The target is a protein annotated as a methyltransferase, from Pseudomonadota, and the stretch shown may be only one domain of it. Methyltransferases move a methyl group from a donor molecule onto a substrate. The binder is a nanobody, a single antibody domain that reaches its target mainly through three loops, CDR1, CDR2 and CDR3. Residues in both proteins are numbered sequentially along the chains as shown, not by an antibody numbering scheme.

The target sequence is: MLIHRADALPELMEACGRRLGAVHLRFVHPEAEAPAIRVLVSARKGSRAPLVVLPPLVLHGPEGRFTDTAARLHAGQMRLPMRPSG

The starting nanobody is: QVQLQESGGGLVQAGDSLRLSCAASGRDFGYYRLGWFRQAPGKEREFVAASSARGQYADSVKGRFTISRNNAKNTVYLQMNSLKPEDTAVYYCVAISWEDPGFFDDLGGDKYWGQGTQVTVSS

Structure prediction before any mutation:
Amino acid sequence: MLIHRADALPELMEACGRRLGAVHLRFVHPEAEAPAIRVLVSARKGSRAPLVVLPPLVLHGPEGRFTDTAARLHAGQMRLPMRPSG
Amino acid sequence: QVQLQESGGGLVQAGDSLRLSCAASGRDFGYYRLGWFRQAPGKEREFVAASSARGQYADSVKGRFTISRNNAKNTVYLQMNSLKPEDTAVYYCVAISWEDPGFFDDLGGDKYWGQGTQVTVSS
Repeated sequence: MLIHRADALPELMEACGRRLGAVHLRFVHPEAEAPAIRVLVSARKGSRAPLVVLPPLVLHGPEGRFTDTAARLHAGQMRLPMRPSG
Repeated sequence: QVQLQESGGGLVQAGDSLRLSCAASGRDFGYYRLGWFRQAPGKEREFVAASSARGQYADSVKGRFTISRNNAKNTVYLQMNSLKPEDTAVYYCVAISWEDPGFFDDLGGDKYWGQGTQVTVSS
């Protein structure tokens, strides 16, 4: 799994498109209504499986605290699956 | 990585309003949660407000102060209404990464601080 700035997506897609398939993306948003700041990427060499955009990760709730998911991920209490069928 | 410049401070009378602005520069503006601390003479820096969908406020300013953020202008604002002499302080714009688990409302975490702007409220 690779973590990139969300604004680097065009360059990332070009790099993946040459040699990688089964690309799975997950966007990370600071708040539900805010633009993404990170993209999480997994891919498989030699695969022809289509691109999948996974459900987003939202870091903060409306009062500014970490969401439960973000807190657990930060504390190492869970892992994000990068495949839609886990 | 982010640079912060406050403006809008000044001398006003009790009951007046002021609007503070903080212009952020740097290519990573959207990666930071922005807010405000203040430091009165002889006191420690204290949390005032932090941006979020509903805003986060210190109890002493709830209902009087409003934080807002304009991402297109890379700017955060603090609207201060019904000012009291107790609000006299240097107000600092503060940034922390959205990915930092620290609470904005304490002095911990890797916070970036502006130079500060003086607000003085006379009775």

The site on the target is a patch of mixed character. Strand residues R5, I37 and R38 supply two positive charges around a greasy side chain. Loop residues P30, E31 and P35 lie along one part of it, and a second loop, running from L59 to F66, contributes H60, P62, E63, G64 and R65. H74 comes from a helix.

The starting nanobody meets this patch with all three loops. In CDR1, D28 forms a salt bridge with the target's R5, Y31 lies against R5, I37 and R38 while its side chain hydrogen-bonds to the backbone of I37, and the side chain of R33 bonds to the backbone of G64. In CDR2, the S52 side chain bonds to the backbone of P62, A53 and R54 pair with P62 backbone to backbone, and R54 also forms a salt bridge with E63. In CDR3, W98 covers P30, E31 and H60, E99 forms a salt bridge with R38, P101 sits against F66 and H74, and F103 rests on R65.

Every structure here is modelled, and every effect on binding is a computed judgment, drawn from how a structure prediction model rated the interface; nothing has been measured. Each round changes one or two binder residues in the best design so far.

The first round makes one change in CDR2, Q56→W, and the predicted effect is negative. Q56 has only a loose contact with the target's E63. With tryptophan there, the model does not settle on a placement for the side chain. A likely reason is that a large, mostly nonpolar ring gains little beside a charged glutamate. The starting design stays the best so far.

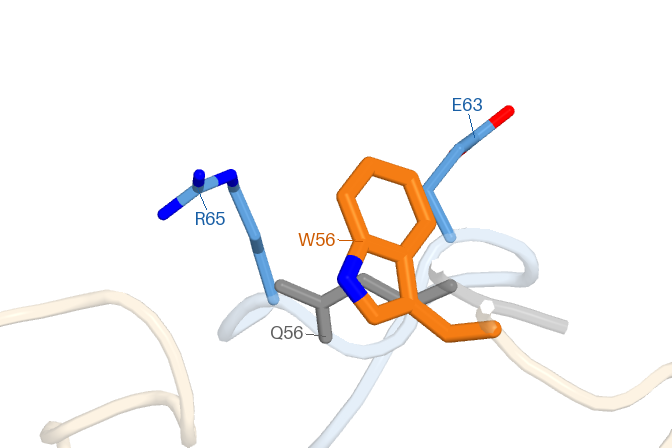
Q56→W in CDR2, with the old side chain in gray, the new one in orange, and the target's E63 and R65 in blue. Dashes in these pictures mark polar contacts in a single prediction; a bond that most other predictions lack is treated as absent in the text.

The second round pairs R33→K in CDR1 with S52→Y in CDR2, and the predicted effect is negative. R33 and S52 both use their side chains to hold the backbone of the target's second loop, at G64 and P62 respectively. Neither replacement is placed with confidence. Lysine keeps the positive charge but has a different shape, and tyrosine is much bulkier than serine, which may be too much for a close contact. The two changes came together, so the loss cannot be assigned to either, and both are dropped.

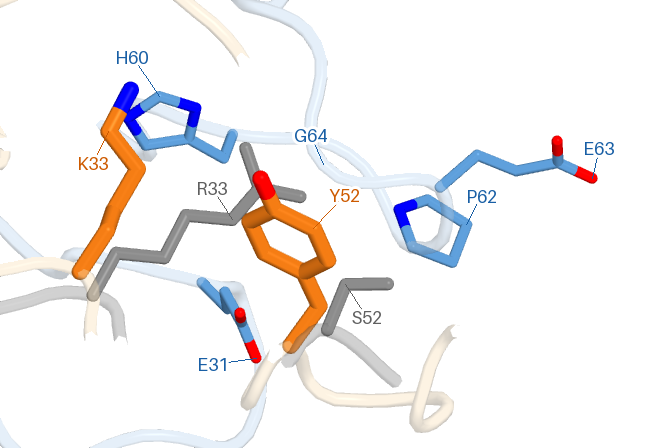
R33→K and S52→Y, shown with the target's E31, H60, P62, E63 and G64.

The next round makes two neighboring changes in CDR1, G30→L and Y31→F, and the predicted effect is positive. Phenylalanine keeps the aromatic contact with R5, I37 and R38 but gives up the hydrogen bond to the backbone of I37. Leucine adds a light touch on P30 to the one glycine had on I37. Some contacts around G64 and P62 fade in the model, so the gain does not come from a longer list of contacts. It may reflect the greasier surface now facing I37, though the pair leaves open which change matters. Both are kept, and L30 and F31 are part of the best design from here.

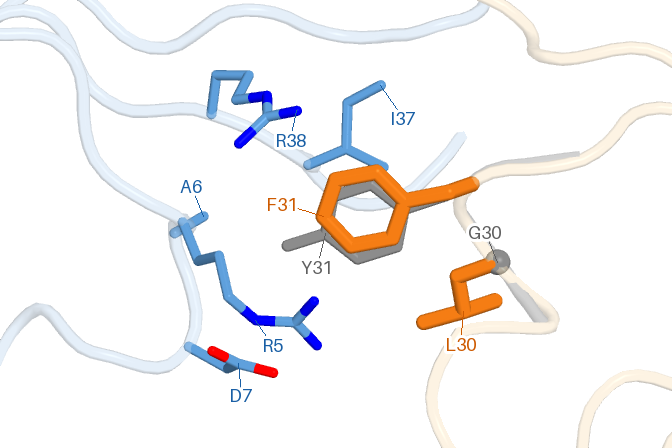
G30→L and Y31→F in CDR1, near the target's R5, A6, D7, I37 and R38.

In CDR3, the following round tries D105→P, and the predicted effect is negative. Neither the aspartate nor the proline holds a steady contact with the target in these models. Contacts made by R33, S52 and A53 with G64 and P62 even return, so the contacts do not explain the result. D105 stays.

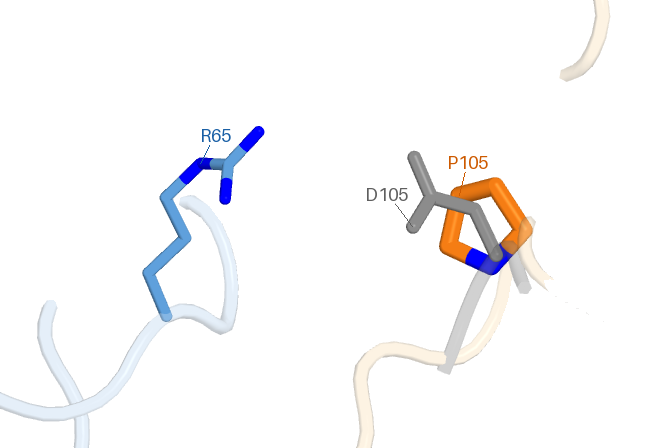
D105→P in CDR3, with the target's R65.

The change D28→G comes next, in CDR1, and the predicted effect is strongly negative. D28 forms a salt bridge with the target's R5. Glycine has no side chain to replace it, and the model finds no firm placement for the variant. The loss of a negative charge opposite an arginine is the probable cause. D28 is retained.

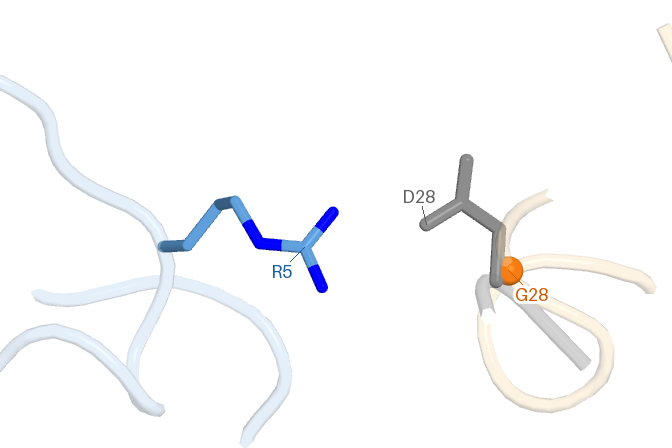
D28→G in CDR1, opposite the target's R5.

Another CDR3 change follows, D100→S, and the predicted effect is positive. D100 lies between E99 and P101 and only grazes H60 and F66; serine keeps just the light contact with F66. Elsewhere, R33 settles against G64 again. The aspartate had no charged partner on the target, so a plausible reading is that a small neutral side chain suits this spot better than an unpaired charge. S100 joins L30 and F31 in the best design so far.

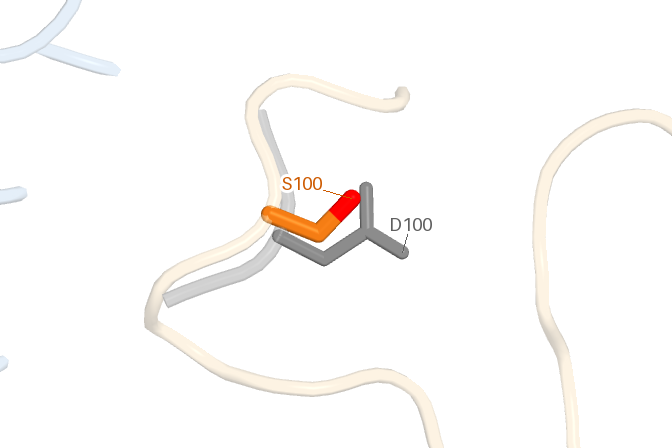
D100→S in CDR3, where no target residue is close enough to be drawn.

Position 28 is changed again in the next round, this time D28→L, and the predicted effect is strongly negative. The salt bridge with R5 disappears, and leucine makes only slight contact with that arginine. A greasy side chain offers R5 no opposite charge, which agrees with the glycine result. The aspartate stays in place.

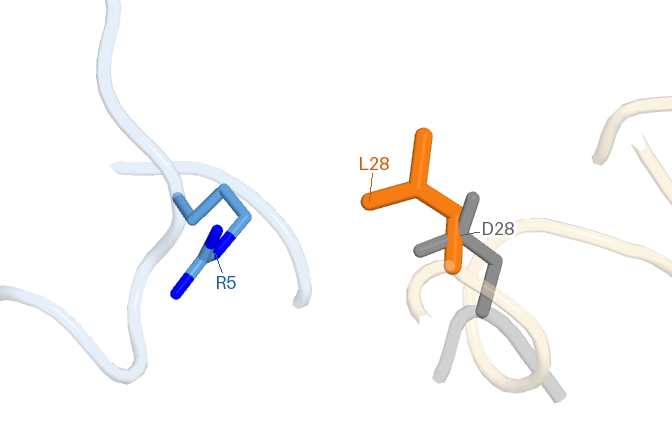
D28→L in CDR1, beside the target's R5.

The change E99→W is made in CDR3, and the predicted effect is strongly negative. E99 lies over I37 and R38 and forms a salt bridge with R38. The tryptophan turns to other neighbors, L59, L73 and H74, with a hydrogen bond from its own backbone to H74, while W98 gains contact with I37. These new contacts do not make up for what is lost, probably because R38 is left without its negative partner. E99 remains.

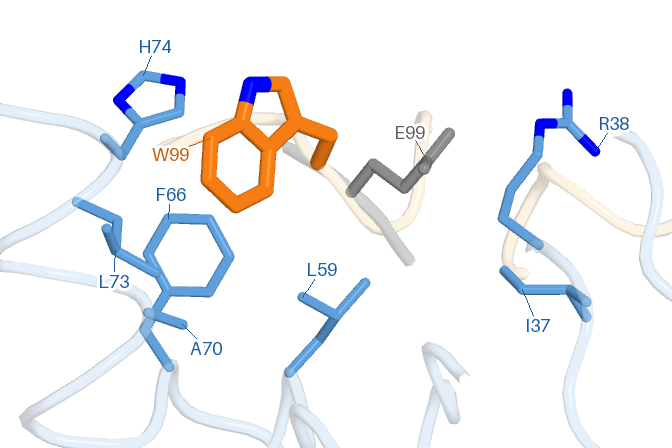
E99→W in CDR3, with the target's I37, R38, L59, F66, A70, L73 and H74.

R33 and S52 are changed together once more, now as R33→N and S52→Q, and the predicted effect is strongly negative. R33 is holding the backbone of G64, while S52, in the best design at this point, has only light contacts around E31 and the P62 to G64 stretch. Neither new side chain is placed with confidence. Asparagine is shorter than arginine and uncharged, so it may not reach G64 as well, but the round does not separate the two changes. Both are discarded.

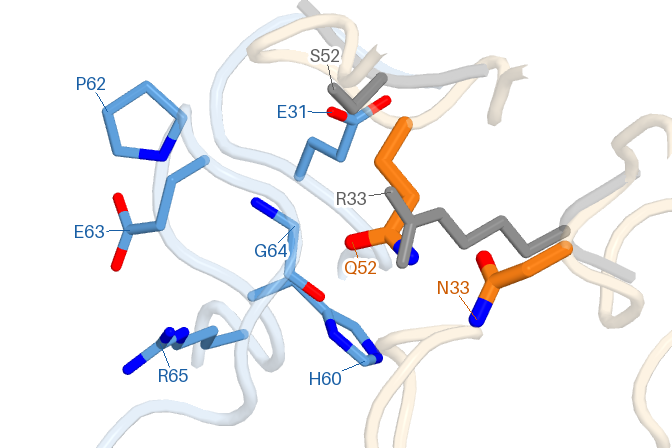
R33→N and S52→Q, laid onto the earlier design's pose, with the target's E31, H60, P62, E63, G64 and R65.

The next round combines F31→Y in CDR1 with A53→H in CDR2, and the predicted effect is strongly negative. F31 lies against R5, I37 and R38, while A53 touches P62 and bonds through its backbone to E31. In the variant neither residue has a dependable position. Histidine is far larger than alanine and may crowd the loop, but the share owed to each change is unknown. F31 and A53 are kept.

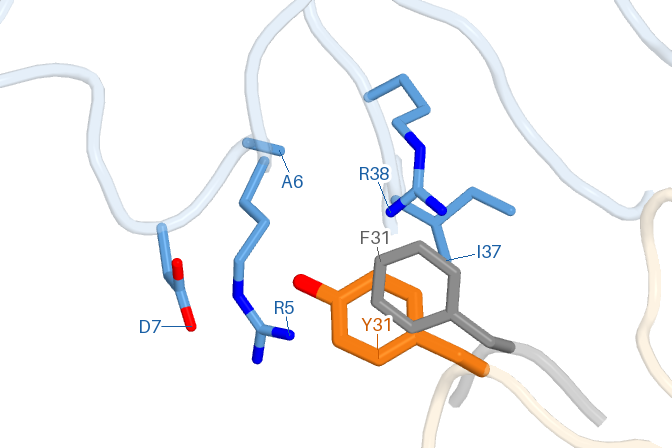
F31→Y, from the round that also carries A53→H, near the target's R5, A6, D7, I37 and R38.

S52→G is then tried alone, and the predicted effect is neutral. Serine's contacts here are already light, and glycine keeps only a faint one with E31. R33 loses its hold on G64 in the model, yet the overall judgment hardly moves. With so little contact to lose at position 52 itself, removing the side chain may cost little. The best design keeps its serine.

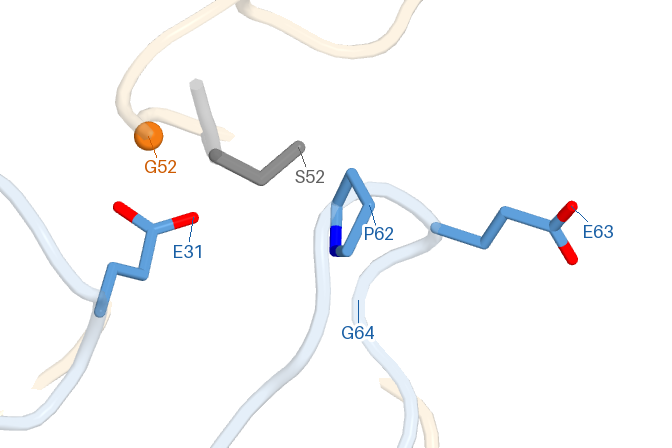
S52→G in CDR2, with the target's E31, P62, E63 and G64.

F31→Y returns in the following round, now with K111→Y in CDR3, and the predicted effect is negative. The tyrosine lies on R5, I37 and R38 as the phenylalanine did, and it recovers the hydrogen bond to the backbone of I37. Position 111 has no steady contact with the target before or after. The contacts therefore do not explain the loss, and the two changes cannot be told apart. Neither is carried forward.

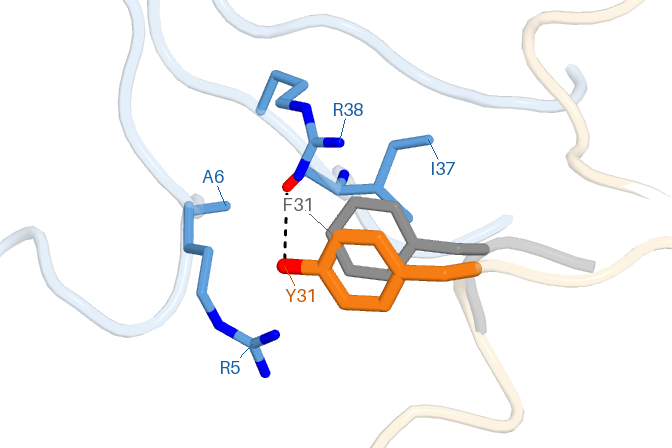
F31→Y, from the round that also carries K111→Y, with the target's R5, A6, I37 and R38.

In CDR3 the next change is F103→D, and the predicted effect is positive. In the best design at this stage, F103 has no lasting contact with the target. The aspartate forms a salt bridge with R65. Opposite charges meeting where an aromatic ring had found no firm partner is the natural explanation. D103 is carried forward, together with L30, F31 and S100.

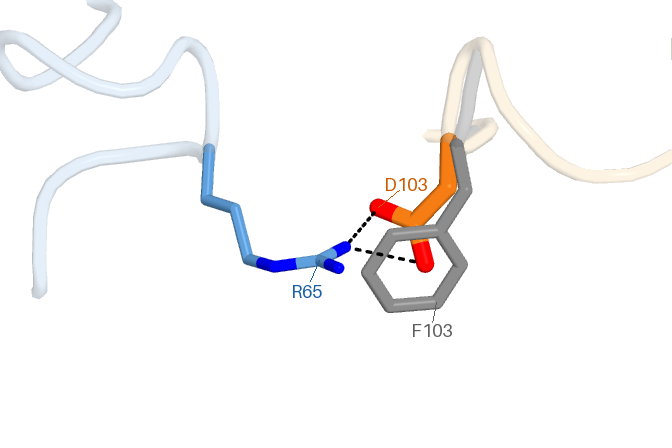
F103→D in CDR3, facing the target's R65.

S52→N is the change in the round after that, and the predicted effect is negative. In the updated design, the serine side chain again bonds to the backbone of P62. Asparagine only brushes E31 and G64, and the neighboring contacts of A53 and R54 with P62 weaken as well. Asparagine is also polar, so its larger size is the likelier problem. S52 stays.

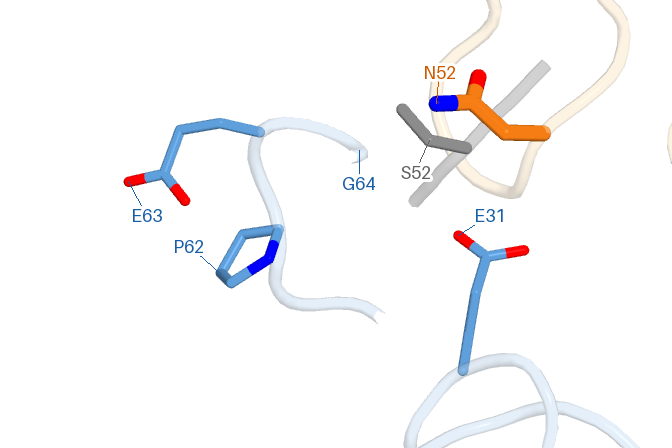
S52→N in CDR2, with the target's E31, P62, E63 and G64.

R33→F in CDR1 and D105→G in CDR3 are tried together, and the predicted effect is strongly negative. R33 bonds to the backbone of G64, and D105 now forms a salt bridge with R65. Neither replacement is confidently placed. Phenylalanine cannot hydrogen-bond through its side chain and glycine carries no charge, so both changes remove polar contacts, though how much each one costs is unclear. Both original residues remain.

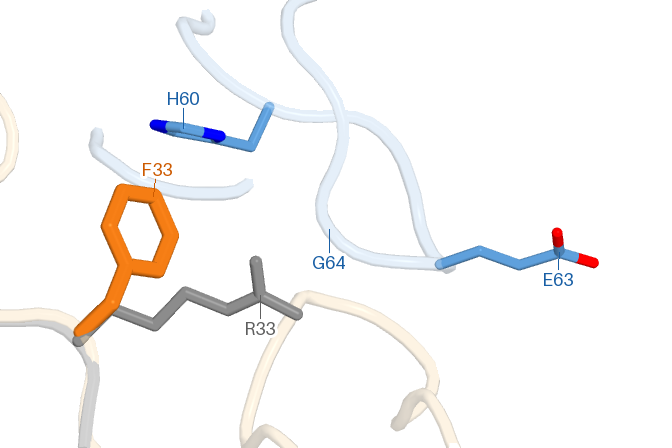
R33→F, from the round that also carries D105→G, laid onto the earlier design's pose with the target's H60, E63 and G64.

The change A53→W puts a large ring into CDR2, and the predicted effect is negative. Tryptophan keeps the hydrogen bond from its backbone to E31, still touches P62 and adds contact with E33. In exchange, the backbone pairing of positions 53 and 54 with P62 is lost, as is the S52 bond to P62. The added bulk probably keeps the loop from lying as close to the target. A53 is retained.

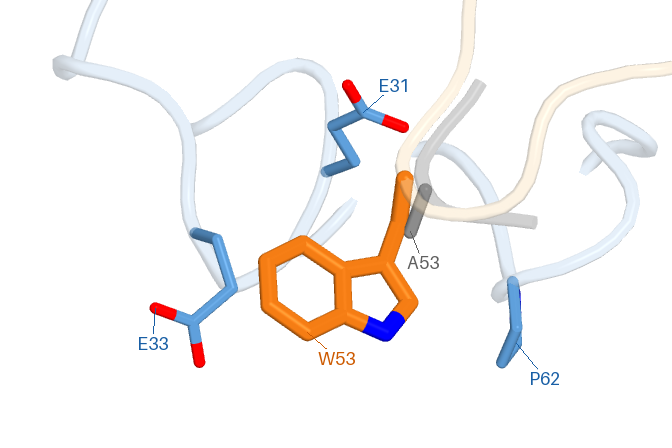
A53→W in CDR2, with the target's E31, E33 and P62.

D28→Y is another change at the position facing R5, and the predicted effect is strongly negative. Unlike leucine, tyrosine lies firmly against the arginine, but the salt bridge is still gone. Contact with R5 does not appear to be enough without a negative charge. D28 stays.

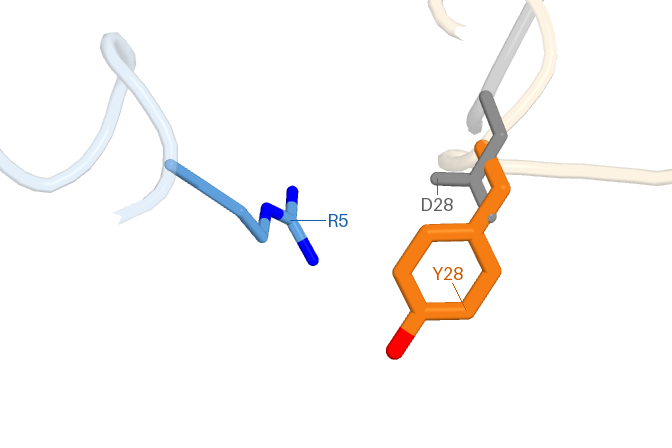
D28→Y in CDR1, against the target's R5.

S52→L places a greasy side chain in CDR2, and the predicted effect is strongly negative. The hydrogen bond to the backbone of P62 is lost, leaving leucine with slight contact to E31 and G64. R33 shifts from G64 toward H60, and A53 loses its contact with P62. Leucine is both larger than serine and unable to form the hydrogen bond, which probably accounts for the drop. The serine is kept.

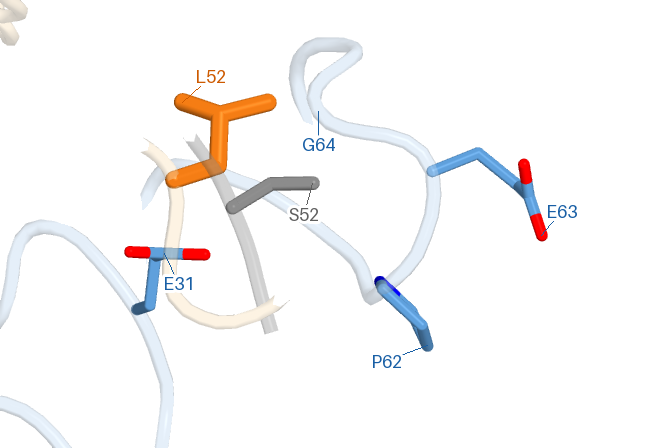
S52→L in CDR2, with the target's E31, P62, E63 and G64.

The best design overall is therefore the one that carries G30→L, Y31→F, D100→S and F103→D, and its predicted effect relative to the starting nanobody is strongly positive. The model is only moderately confident in its interface.

The final nanobody is: QVQLQESGGGLVQAGDSLRLSCAASGRDFLFYRLGWFRQAPGKEREFVAASSARGQYADSVKGRFTISRNNAKNTVYLQMNSLKPEDTAVYYCVAISWESPGDFDDLGGDKYWGQGTQVTVSS

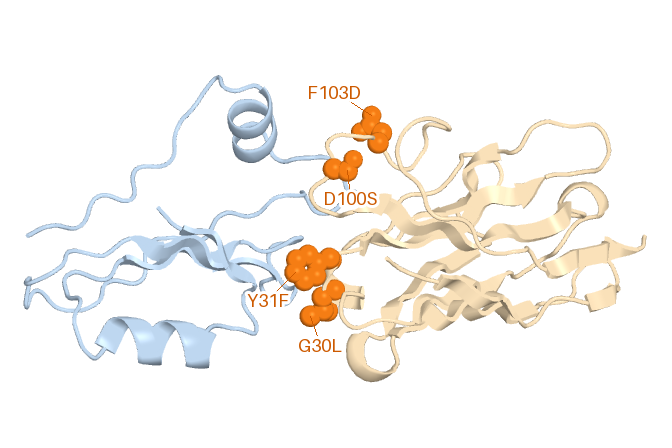
The whole final complex, with the target in pale blue, the binder in pale orange, and the side chains at positions 30, 31, 100 and 103 that differ from the start as orange spheres.

Taken together, the predictions favor a binder that answers this target's arginines with negative charges. The clearest case is position 28: glycine, leucine and tyrosine each lose heavily when they replace the aspartate facing R5. E99 appears to do the same for R38, though only tryptophan was tried there. D103 gains a salt bridge with R65. D105 can reach R65 too, but its importance is less certain, since proline did worse without a contact to explain it and glycine was tried only alongside another change. A negative charge without a partner is no help in itself, as the gain from D100→S suggests.

Next to I37, the predictions favor a greasy surface, with phenylalanine at 31 and leucine at 30. The evidence is indirect, because neither was tested alone. In CDR2, which lies close to the loop around P62, small side chains do best. Serine at 52 can bond to the backbone of P62; glycine was about as good in an earlier design, while asparagine and leucine were worse. Alanine at 53 is preferred to tryptophan, and large side chains are best avoided there. Arginine at 33 holds the backbone of G64 and is worth keeping, although each of its replacements was tried only with a second change. W98, R54 and P101 also contribute contacts in the final model, but no round changed them, so their value remains untested.